How does an antibody grip a surface where hydrophobic patches lie among charged helices and polar loops? It has to cover the nonpolar groups without stripping water from polar ones that are then left with no partner. Here that surface belongs to an antitoxin Xre/MbcA/ParS-like toxin-binding domain-containing protein from Gammaproteobacteria, and the binder is an antibody Fv. All structures and binding effects described are computed predictions, not laboratory measurements.

Target sequence: MNTHPDLKVLQILGGSNGMRADALIRSGVPLEALENLTKHGVNPVGVGIINARTLRHRKAKGEALSQEEGDHFYRVSRIVVLAESVFGDKEKAARWLAKPQAMFDGLTPLAAVATTPGYVGVEDALQRIHHGFAA

Starting design: VH: QVQLVQSGAEVKKPGASVKVSCKASGYTFTDYSINWVRQAPGQGLEWMGDIYPYNGDTQYDKKFQGRVTMTRDTSISTAYMELSRLRSDDTAVYYCARDLYRAVPFGEEVVWGQGTTVTVSS VL: DIQMTQSPSFLSASVGDRVTITCRASQGIFLNLAWYQQKPEKAPKRLIYAASSLQSGVPSRFSGSGSGTEFTLTISSLQPEDFATYYCQQNLFEPLTFGQGTKLEIK

Modelled complex:
């Protein structure tokens, strides 16, 4: 009964079923999609997707997220969906994602995904936890 | 159970400094920020800043920049807030609180210290 | 800084009444709003997070709604223990900011 992970990520980005996430990011993720991160326990300003001044400016001009902001939002959305699936609980996932980890040199998983290599490291860590639960 | 216990009331003269402690128990101290909020008599709540105990990173409201210093000692799970060059309008109850800024985790208890009354009078 | 403006500042009501408190943000904060209850000489207690999510252990007579710039806290049937001061707080932008408070007193 679980929705496919790629569809869940697309929905967080504010996309419709059948869209490609890459195309949405290139054309501009809508600002209002950031609201979905709050529903998952993530502060989009606090994790660095967009700062307060830039958000105000884009709202005033009717602009969407930049490609870089949208790509960062995508990486965050990916680890949120994966963590929720691995832990089976939104609260447990949100807690793990916000907890500093020695394996990330004291960064939280949410902070680590600010870069693509950090994202790969967090994804790998979640996969190892998943296999440990299955074992 | 999660608990924040603050140091006792202080009476200070204008120009002095005060340092309030906030001892945490019942959770991993380095996992959550400690926020400092004050409340003047009959007034609302005012956020002063926070500290992230893992690495000691701080953020201060610009109103207090240059007068406030937030620190921690991870060996005793204790956060500190020091306010210098006290004025009579710094008379307030000072609270520490866990994790007011982040919305993570969902529904997890937001824990406040009992408050520390600081009175600044000549 | 984001200004949070509550209305009313003072409210007199009877046990059993339905009360509504509003909070307006000076710019959009999405769902990043919490409601706190504070009794005299006590630390605040969070009732609502993420605009409408009820904190564990908080009675279901409390509810929150809204997004963007306009938010409400509703108490559906006021109880004696609900007489307190209520604050909204935004947690999207630094500095974190609170509304000026709404004091709810028994009529």
């Amino acid at each position: 009964m679980n929705t496919h992970p790629d569809l869940k990520v697309l929905q967080i980005l504010g996309g419709s079923n059948g869209m490609r996430a890459d195309a949405l990011i290139r054309s501009g993720v809508p600002l209002e999609a950031l609201e979905n991160l709050t529903k998952h326990g993530v502060n989009p300003v606090g994790v660095g997707i967009i700062n307060a001044r830039t958000l105000r400016h884009r709202k005033a001009k009717g602009e969407a997220l930049s490609q870089e902001e949208g790509d960062h939002f995508y990486r965050v959305s990916r680890i949120v969906v994966l963590a929720e699936s691995v832990f089976g609980d939104k609260e447990k996932a949100a807690r793990w994602l916000a907890k500093p980890q020695a394996m990330f040199d004291g960064l939280t998983p949410l902070a680590a995904v600010a870069t693509t290599p950090g994202y790969v490291g967090v994804e790998d860590a979640l996969q190892r936890i998943h296999h440990g639960f299955a074992a | 159970q999660v608990q924040l216990v603050q140091s006792g009331a202080e009476v200070k003269k204008p120009g002095a400094s005060v340092k309030v402690s906030c001892k945490a128990s019942g959770y991993t101290f380095t996992d959550y920020s400690i926020n400092w909020v004050r409340q003047a008599p009959g007034q609302g709540l005012e956020w002063m800043g926070d500290i992230y105990p893992y690495n000691g990173d701080t953020q201060y409201d610009k109103k207090f920049q240059g007068r406030v210093t937030m620190t921690r000692d991870t060996s005793i799970s204790t956060a500190y807030m020091e306010l210098s060059r006290l004025r009579s309008d710094d008379t307030a109850v000072y609270y520490c609180a866990r994790d007011l800024y982040r919305a993570v985790p969902f529904g997890e208890e937001v824990v406040w210290g009992q408050g520390t009354t600081v009175t600044v009078s000549s | 800084d984001i200004q949070m403006t509550q209305s009313p500042s003072f409210l007199s009501a009877s046990v059993g009444d339905r009360v509504t408190i509003t909070c307006r943000a000076s710019q959009g904060i999405f769902l990043n709003l919490a409601w706190y209850q504070q009794k005299p000489e006590k630390a605040p207690k969070r009732l609502i997070y993420a605009a409408s999510s009820l904190q564990s252990g908080v009675p279901s007579r409390f509810s929150g709604s809204g997004s963007g710039t306009e938010f409400t806290l509703t108490i559906s049937s006021l109880q004696p223990e609900d007489f307190a001061t209520y604050y909204c707080q935004q947690n999207l932008f630094e500095p974190l900011t609170f509304g000026q408070g709404t004091k709810l007193e028994i009529k």

Numbering runs sequentially along each chain rather than by an antibody scheme. Binder residues are labelled heavy or light, and all others belong to the target. Each variant is made from, and compared with, the working design, meaning the best so far.

What happens with heavy R102F, in CDR-H3?

Result: The variant is a much poorer predicted binder and is dropped. Heavy R102 only grazes A98, and the variant cannot be placed reliably on the target. Phenylalanine replaces a flexible, charged side chain with a rigid ring, but so slight a contact does not explain the loss.

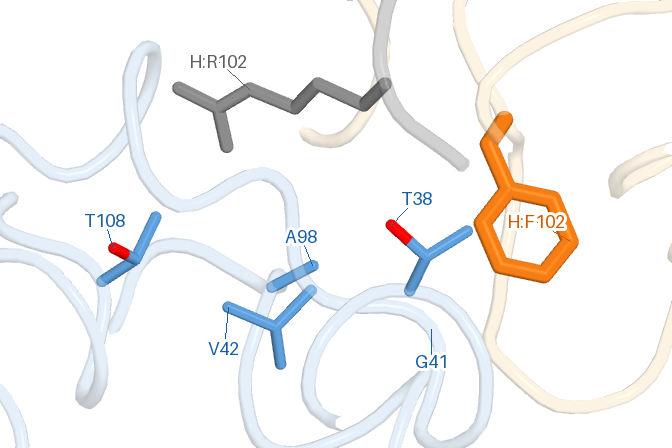
Heavy R102F is overlaid on the earlier pose, with the old side chain gray, the new one orange, and target residues including G41, V42 and A98 blue. In every panel, a dashed line is a polar contact in that particular model; the text counts only contacts that most of the models share.

How do heavy Y54Q, in CDR-H2, and heavy A103N, in CDR-H3, fare together?

Result: The pair is predicted to be very harmful. Heavy Y54 rests against P100 and G106, while heavy A103 just brushes G41. The new contacts are uncertain. Aromatic rings pack well on proline, so losing this one may matter, although either mutation could be responsible.

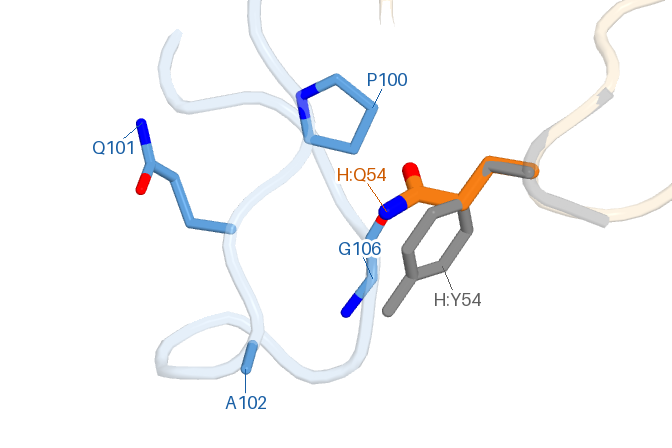
Heavy Y54Q is overlaid on the earlier pose near P100 and G106.

What does heavy L100M do in CDR-H3?

Result: It gives a far better predicted binder, which becomes the working design. Neither side chain holds a steady target contact at this stage. Elsewhere, heavy R102 gains a backbone hydrogen bond to N43, while heavy Y101 leaves G46 and heavy F106 leaves K39. The flexible, unbranched methionine may act indirectly, by letting the loop settle differently.

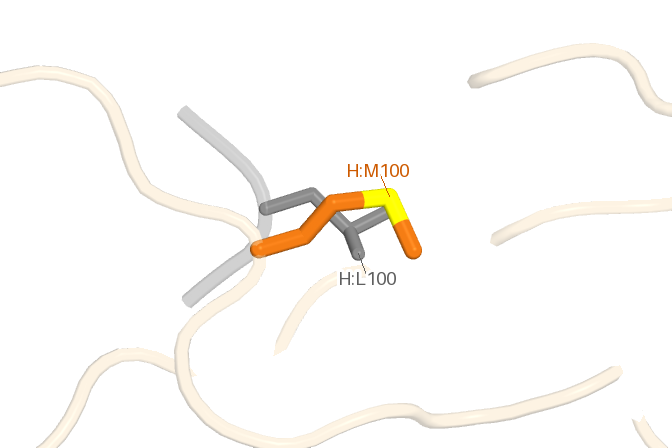
Heavy L100M is shown with no target residue near enough to draw.

What follows from light N91S, in CDR-L3?

Result: Predicted binding is much poorer, so the working design stands. Light N91 makes a backbone hydrogen bond to N43, and no dependable pose emerges with serine. Serine retains the same backbone groups, so that bond alone does not account for the outcome.

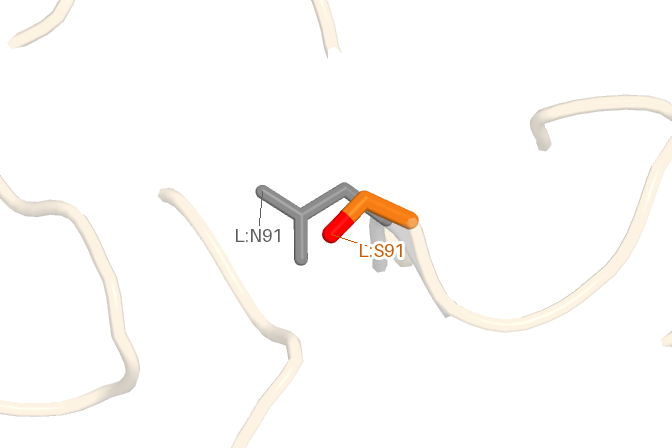
Light N91S is shown with no target residue in drawing range.

How does light L31Y, in CDR-L1, affect the design?

Result: It is predicted to be strongly harmful. Light L31 lies against E35, T38 and K39 on a target helix. The variant's placement is unresolved, but the longer, more rigid tyrosine may fit poorly where leucine sits.

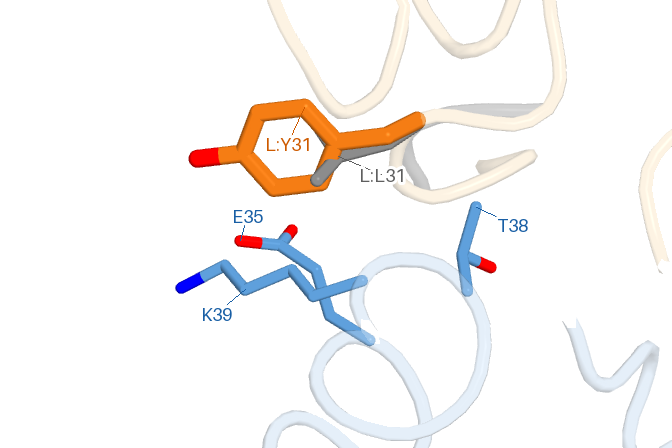
Light L31Y is overlaid on the earlier pose beside E35, T38 and K39.

What comes of combining heavy Y101L and heavy V104P, in CDR-H3, with light F93Y, in CDR-L3?

Result: This is a far poorer predicted binder, with no trustworthy pose. In the working design, heavy Y101 has no steady contact, heavy V104 touches A94 and A98, and light F93 covers V45, A52 and L55. Proline might distort the loop, or the added hydroxyl might suit that nonpolar patch badly, but the effects cannot be separated.

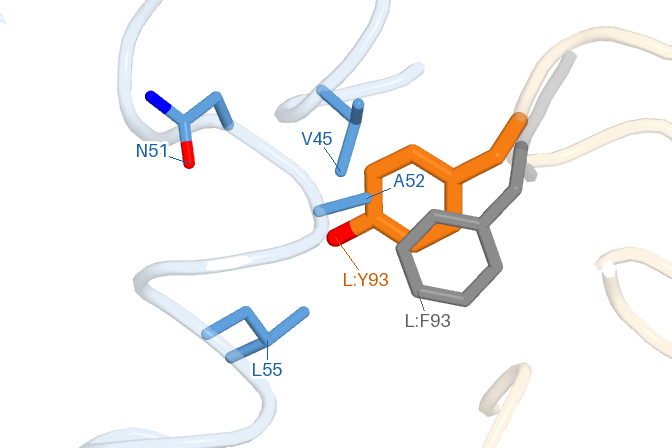
Light F93Y is overlaid on the earlier pose among V45, A52 and L55.

What is the effect of light N91Y?

Result: The mutation is predicted to be very harmful. The backbone hydrogen bond from this position to N43 survives, but heavy R102 loses its own bond to N43. Heavy Y32 also parts from R95, and heavy V104 from A98. The bulky ring may disturb how the neighbouring heavy chain meets the target.

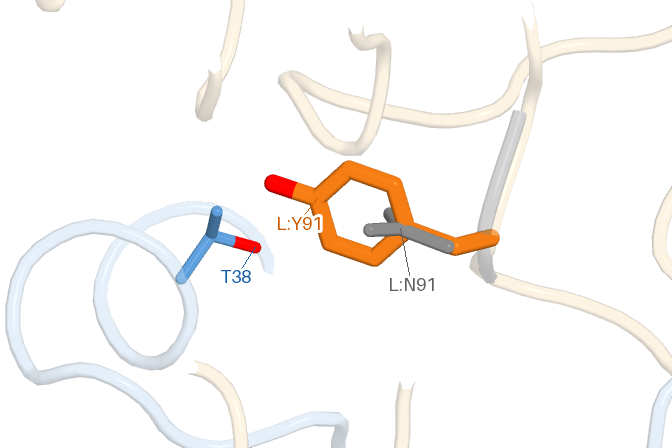
Light N91Y is shown near T38.

How does a variant with light L31G, light N91Y and light F93V compare?

Result: Its predicted binding is much poorer, and it is set aside. Glycine removes the side chain that meets E35, T38 and K39, and valine shrinks the one over V45, A52 and L55. The new contacts are unclear. Light N91Y, already unfavorable alone, may be enough to cause the decline.

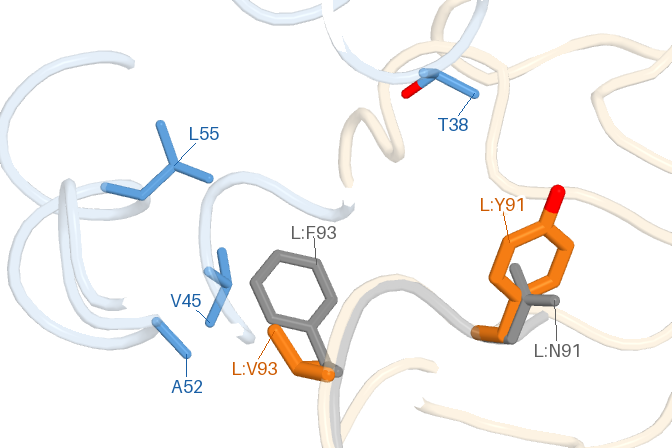
Light F93V and light N91Y are shown with T38, V45, A52 and L55.

What happens when heavy F106D, in CDR-H3, accompanies light F30L, in CDR-L1?

Result: Together they are predicted to be highly harmful. Heavy F106 lies on G41, E91 and A94, and light F30 on L34, E35 and L55. The variant has no reliable placement. Losing two rings probably reduces packing, and aspartate could be repelled by E91, though neither mutation is tested alone.

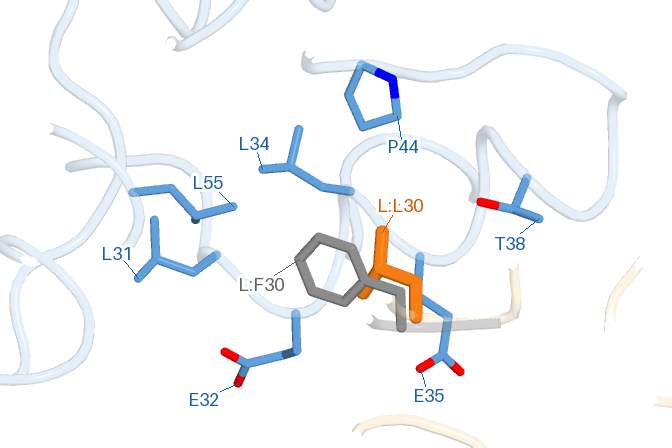
Light F30L is overlaid on the earlier pose near L34, E35 and L55.

What do heavy P105I, in CDR-H3, light N91S and light F93V do together?

Result: They are predicted to be very helpful, and all three enter the working design. Heavy P105 touches V42 and N43, whereas heavy I105 meets T38, G41 and N43 and forms a backbone-to-backbone hydrogen bond with G41. Replacing proline frees the backbone and supplies an amide hydrogen, which may enable that bond.

Light S91 keeps the backbone bond to N43, and light V93 retains V45 and A52 but not L55. Heavy Y32 loses R95, and light L92 loses P44. No single mutation can take the credit, and light N91S, unfavorable alone, is evidently acceptable in this company.

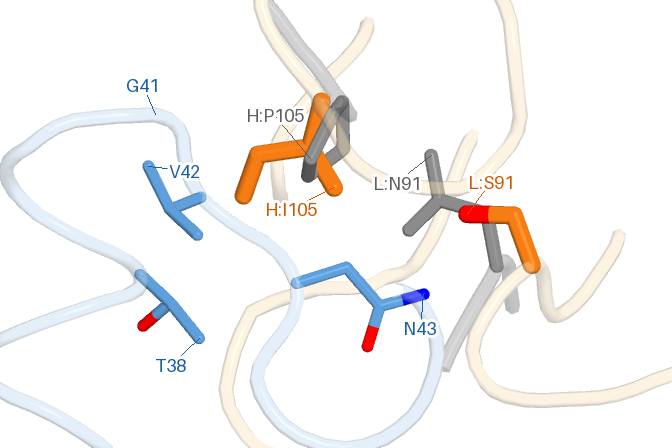
Heavy P105I and light N91S are shown with T38, G41, V42 and N43.

How does the design respond to heavy Y101W plus light S53R, in CDR-L2?

Result: It becomes a much poorer predicted binder, so neither mutation is kept. Heavy Y101 only skims A98 and T108, and light S53 has no lasting contact. With the variant's pose uncertain, the contacts offer no explanation.

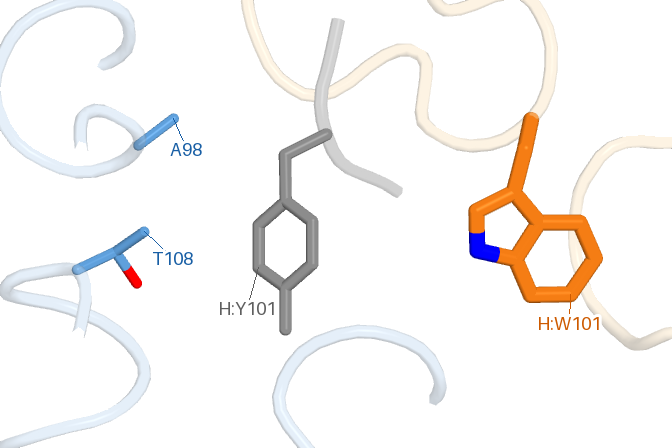
Heavy Y101W from the paired variant is overlaid on the earlier pose near A98 and T108.

What does heavy Y101W do alone?

Result: It is predicted to be very harmful, so it could account for the preceding loss. Again no dependable pose emerges. Although tyrosine scarcely reaches A98 and T108, the larger indole may crowd that space or reshape the loop.

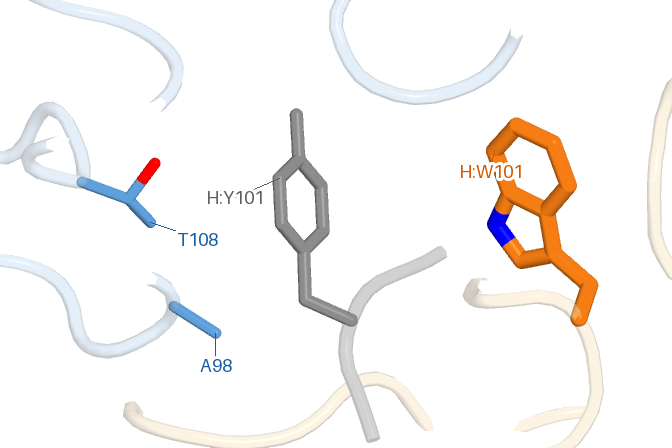
Heavy Y101W alone is overlaid on the earlier pose beside A98 and T108.

What about heavy Y52F, in CDR-H2?

Result: Predicted binding is far poorer, and tyrosine stays. Heavy Y52 leans on P100, while the variant's contacts are unresolved. Only the hydroxyl is removed, which suggests a role for that group that the packing contact does not reveal.

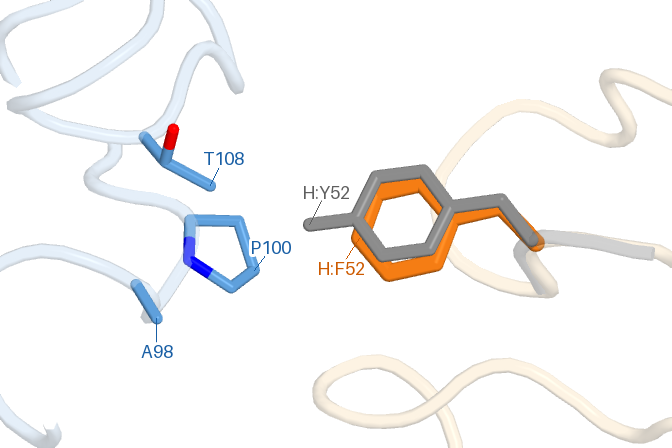
Heavy Y52F is overlaid on the earlier pose with A98, P100 and T108.

How do heavy E108V, in CDR-H3, and light S53R perform as a pair?

Result: The variant is a better predicted binder and becomes the working design. Heavy E108 forms a salt bridge with R95, which heavy V108 trades for packing against the same residue. Light R53 makes a salt bridge to E91 where serine has no steady contact, and the framework residue light Y49 gains packing on E91. Engaging this acidic side chain may outweigh the lost charge pair, but the mutations' separate contributions are unknown.

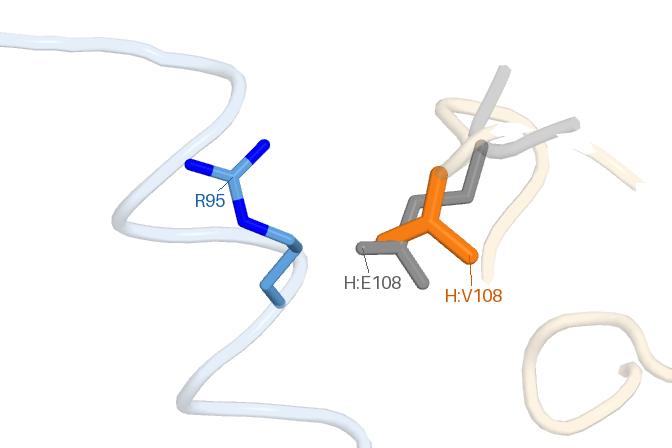
Heavy E108V is shown beside R95.

What follows from heavy Y32R, heavy Y54F and heavy R102Q, one in each heavy-chain CDR?

Result: The combination is predicted to be severely harmful. Heavy Y32 grazes K99, heavy Y54 covers P100 and G106, and heavy R102 makes a backbone hydrogen bond to N43. The variant cannot be placed with confidence. Repulsion between the new arginine and K99 is one possible cause among several.

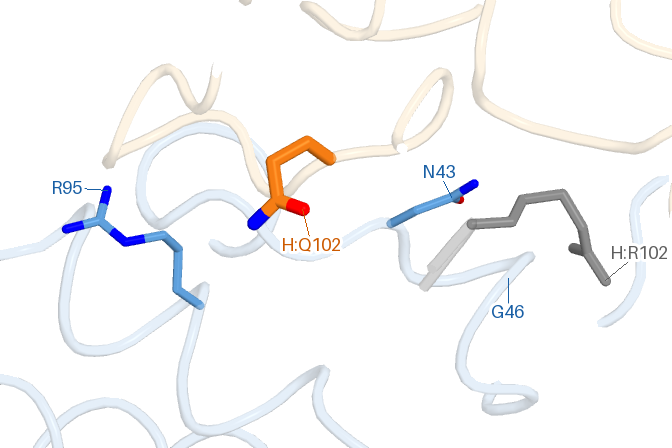
Heavy R102Q is overlaid on the earlier pose near N43, G46 and R95.

What happens with heavy F106H, light F30M and, in CDR-L3, light L92H?

Result: A much poorer predicted binder emerges and is dropped. Heavy F106 spans H40, G41, K90, E91 and A94, but histidine keeps only G41. Light M30 holds L34 and P44 while giving up E35, T38 and L55. Light H92 preserves leucine's backbone bond to N43 and its packing on V45.

Elsewhere, heavy V104 loses A94, heavy I105 loses N43, and light Y49 loses a hydrogen bond to E91. The pattern points toward the two phenylalanine replacements without isolating either.

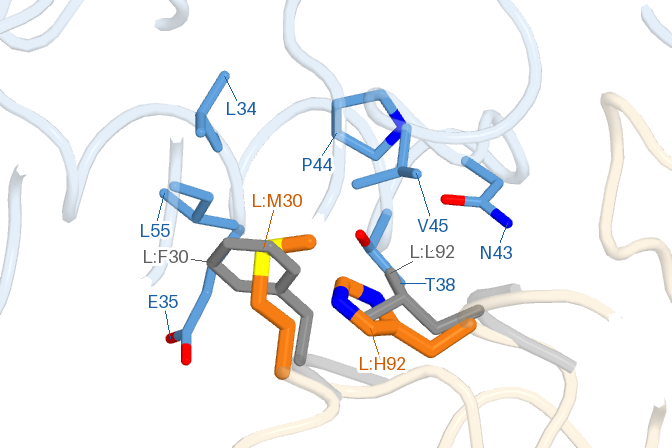
Light F30M and light L92H are shown with L34, T38, N43, P44, V45 and L55.

How does heavy A103Y, in CDR-H3, fare?

Result: It is predicted to be harmless but brings no clear gain, so alanine stays. Both residues form a backbone-to-backbone hydrogen bond with N43 and touch V47. Tyrosine also reaches G46, T108, L110 and A111. The cost of accommodating the ring may offset this extra packing.

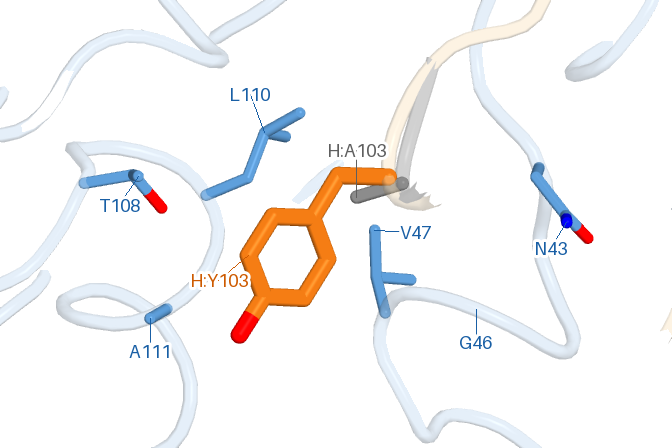
Heavy A103Y is shown with N43, G46, V47, T108, L110 and A111.

The best design overall carries heavy L100M, heavy P105I and heavy E108V with light S53R, light N91S and light F93V. It is a far better predicted binder than the starting design, and its interface is modelled with confidence.

Final design: VH: QVQLVQSGAEVKKPGASVKVSCKASGYTFTDYSINWVRQAPGQGLEWMGDIYPYNGDTQYDKKFQGRVTMTRDTSISTAYMELSRLRSDDTAVYYCARDMYRAVIFGVEVVWGQGTTVTVSS VL: DIQMTQSPSFLSASVGDRVTITCRASQGIFLNLAWYQQKPEKAPKRLIYAASRLQSGVPSRFSGSGSGTEFTLTISSLQPEDFATYYCQQSLVEPLTFGQGTKLEIK

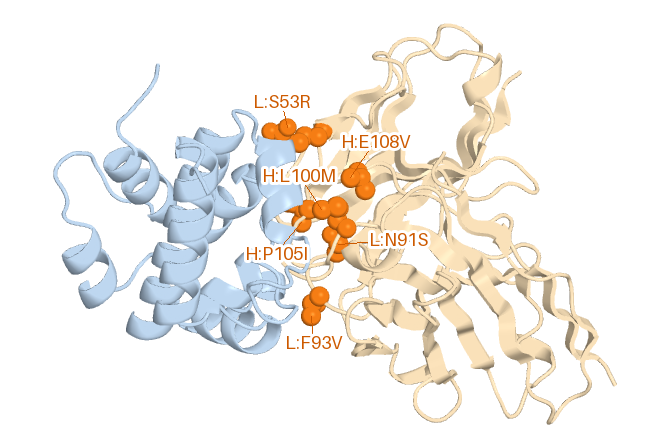
The whole final complex shows the target in pale blue, the binder in pale orange, and side chains that differ from the start as orange spheres.

The predictions favor a binder that meets the target's G41 to N43 loop with backbone hydrogen bonds. Heavy R102, heavy A103, light S91 and light L92 bond to N43, and heavy I105 bonds to G41. A flexible methionine is preferred over leucine at heavy position 100, and in the final design it rests on R95.

Around this polar centre, the favored designs pack nonpolar and aromatic side chains. Heavy F106 and light F30 spread their rings over the helices, and heavy Y54 covers P100. Smaller aliphatic residues serve elsewhere: light L31 on T38 and K39, light V93 on V45 and A52, heavy V104 on A94 and A98, and heavy V108 on R95. The acidic E91 finds a positive partner in light R53 and a hydrogen bond from light Y49.

The predictions disfavor tyrosine at light positions 31 and 91, tryptophan at heavy 101, and phenylalanine at heavy 52 and 102. Replacing heavy Y54, heavy F106 or light F30 also looks risky, although that evidence comes only from combined mutations. Extra contacts do not guarantee better predicted binding, and residues that hardly touch the target can still matter greatly.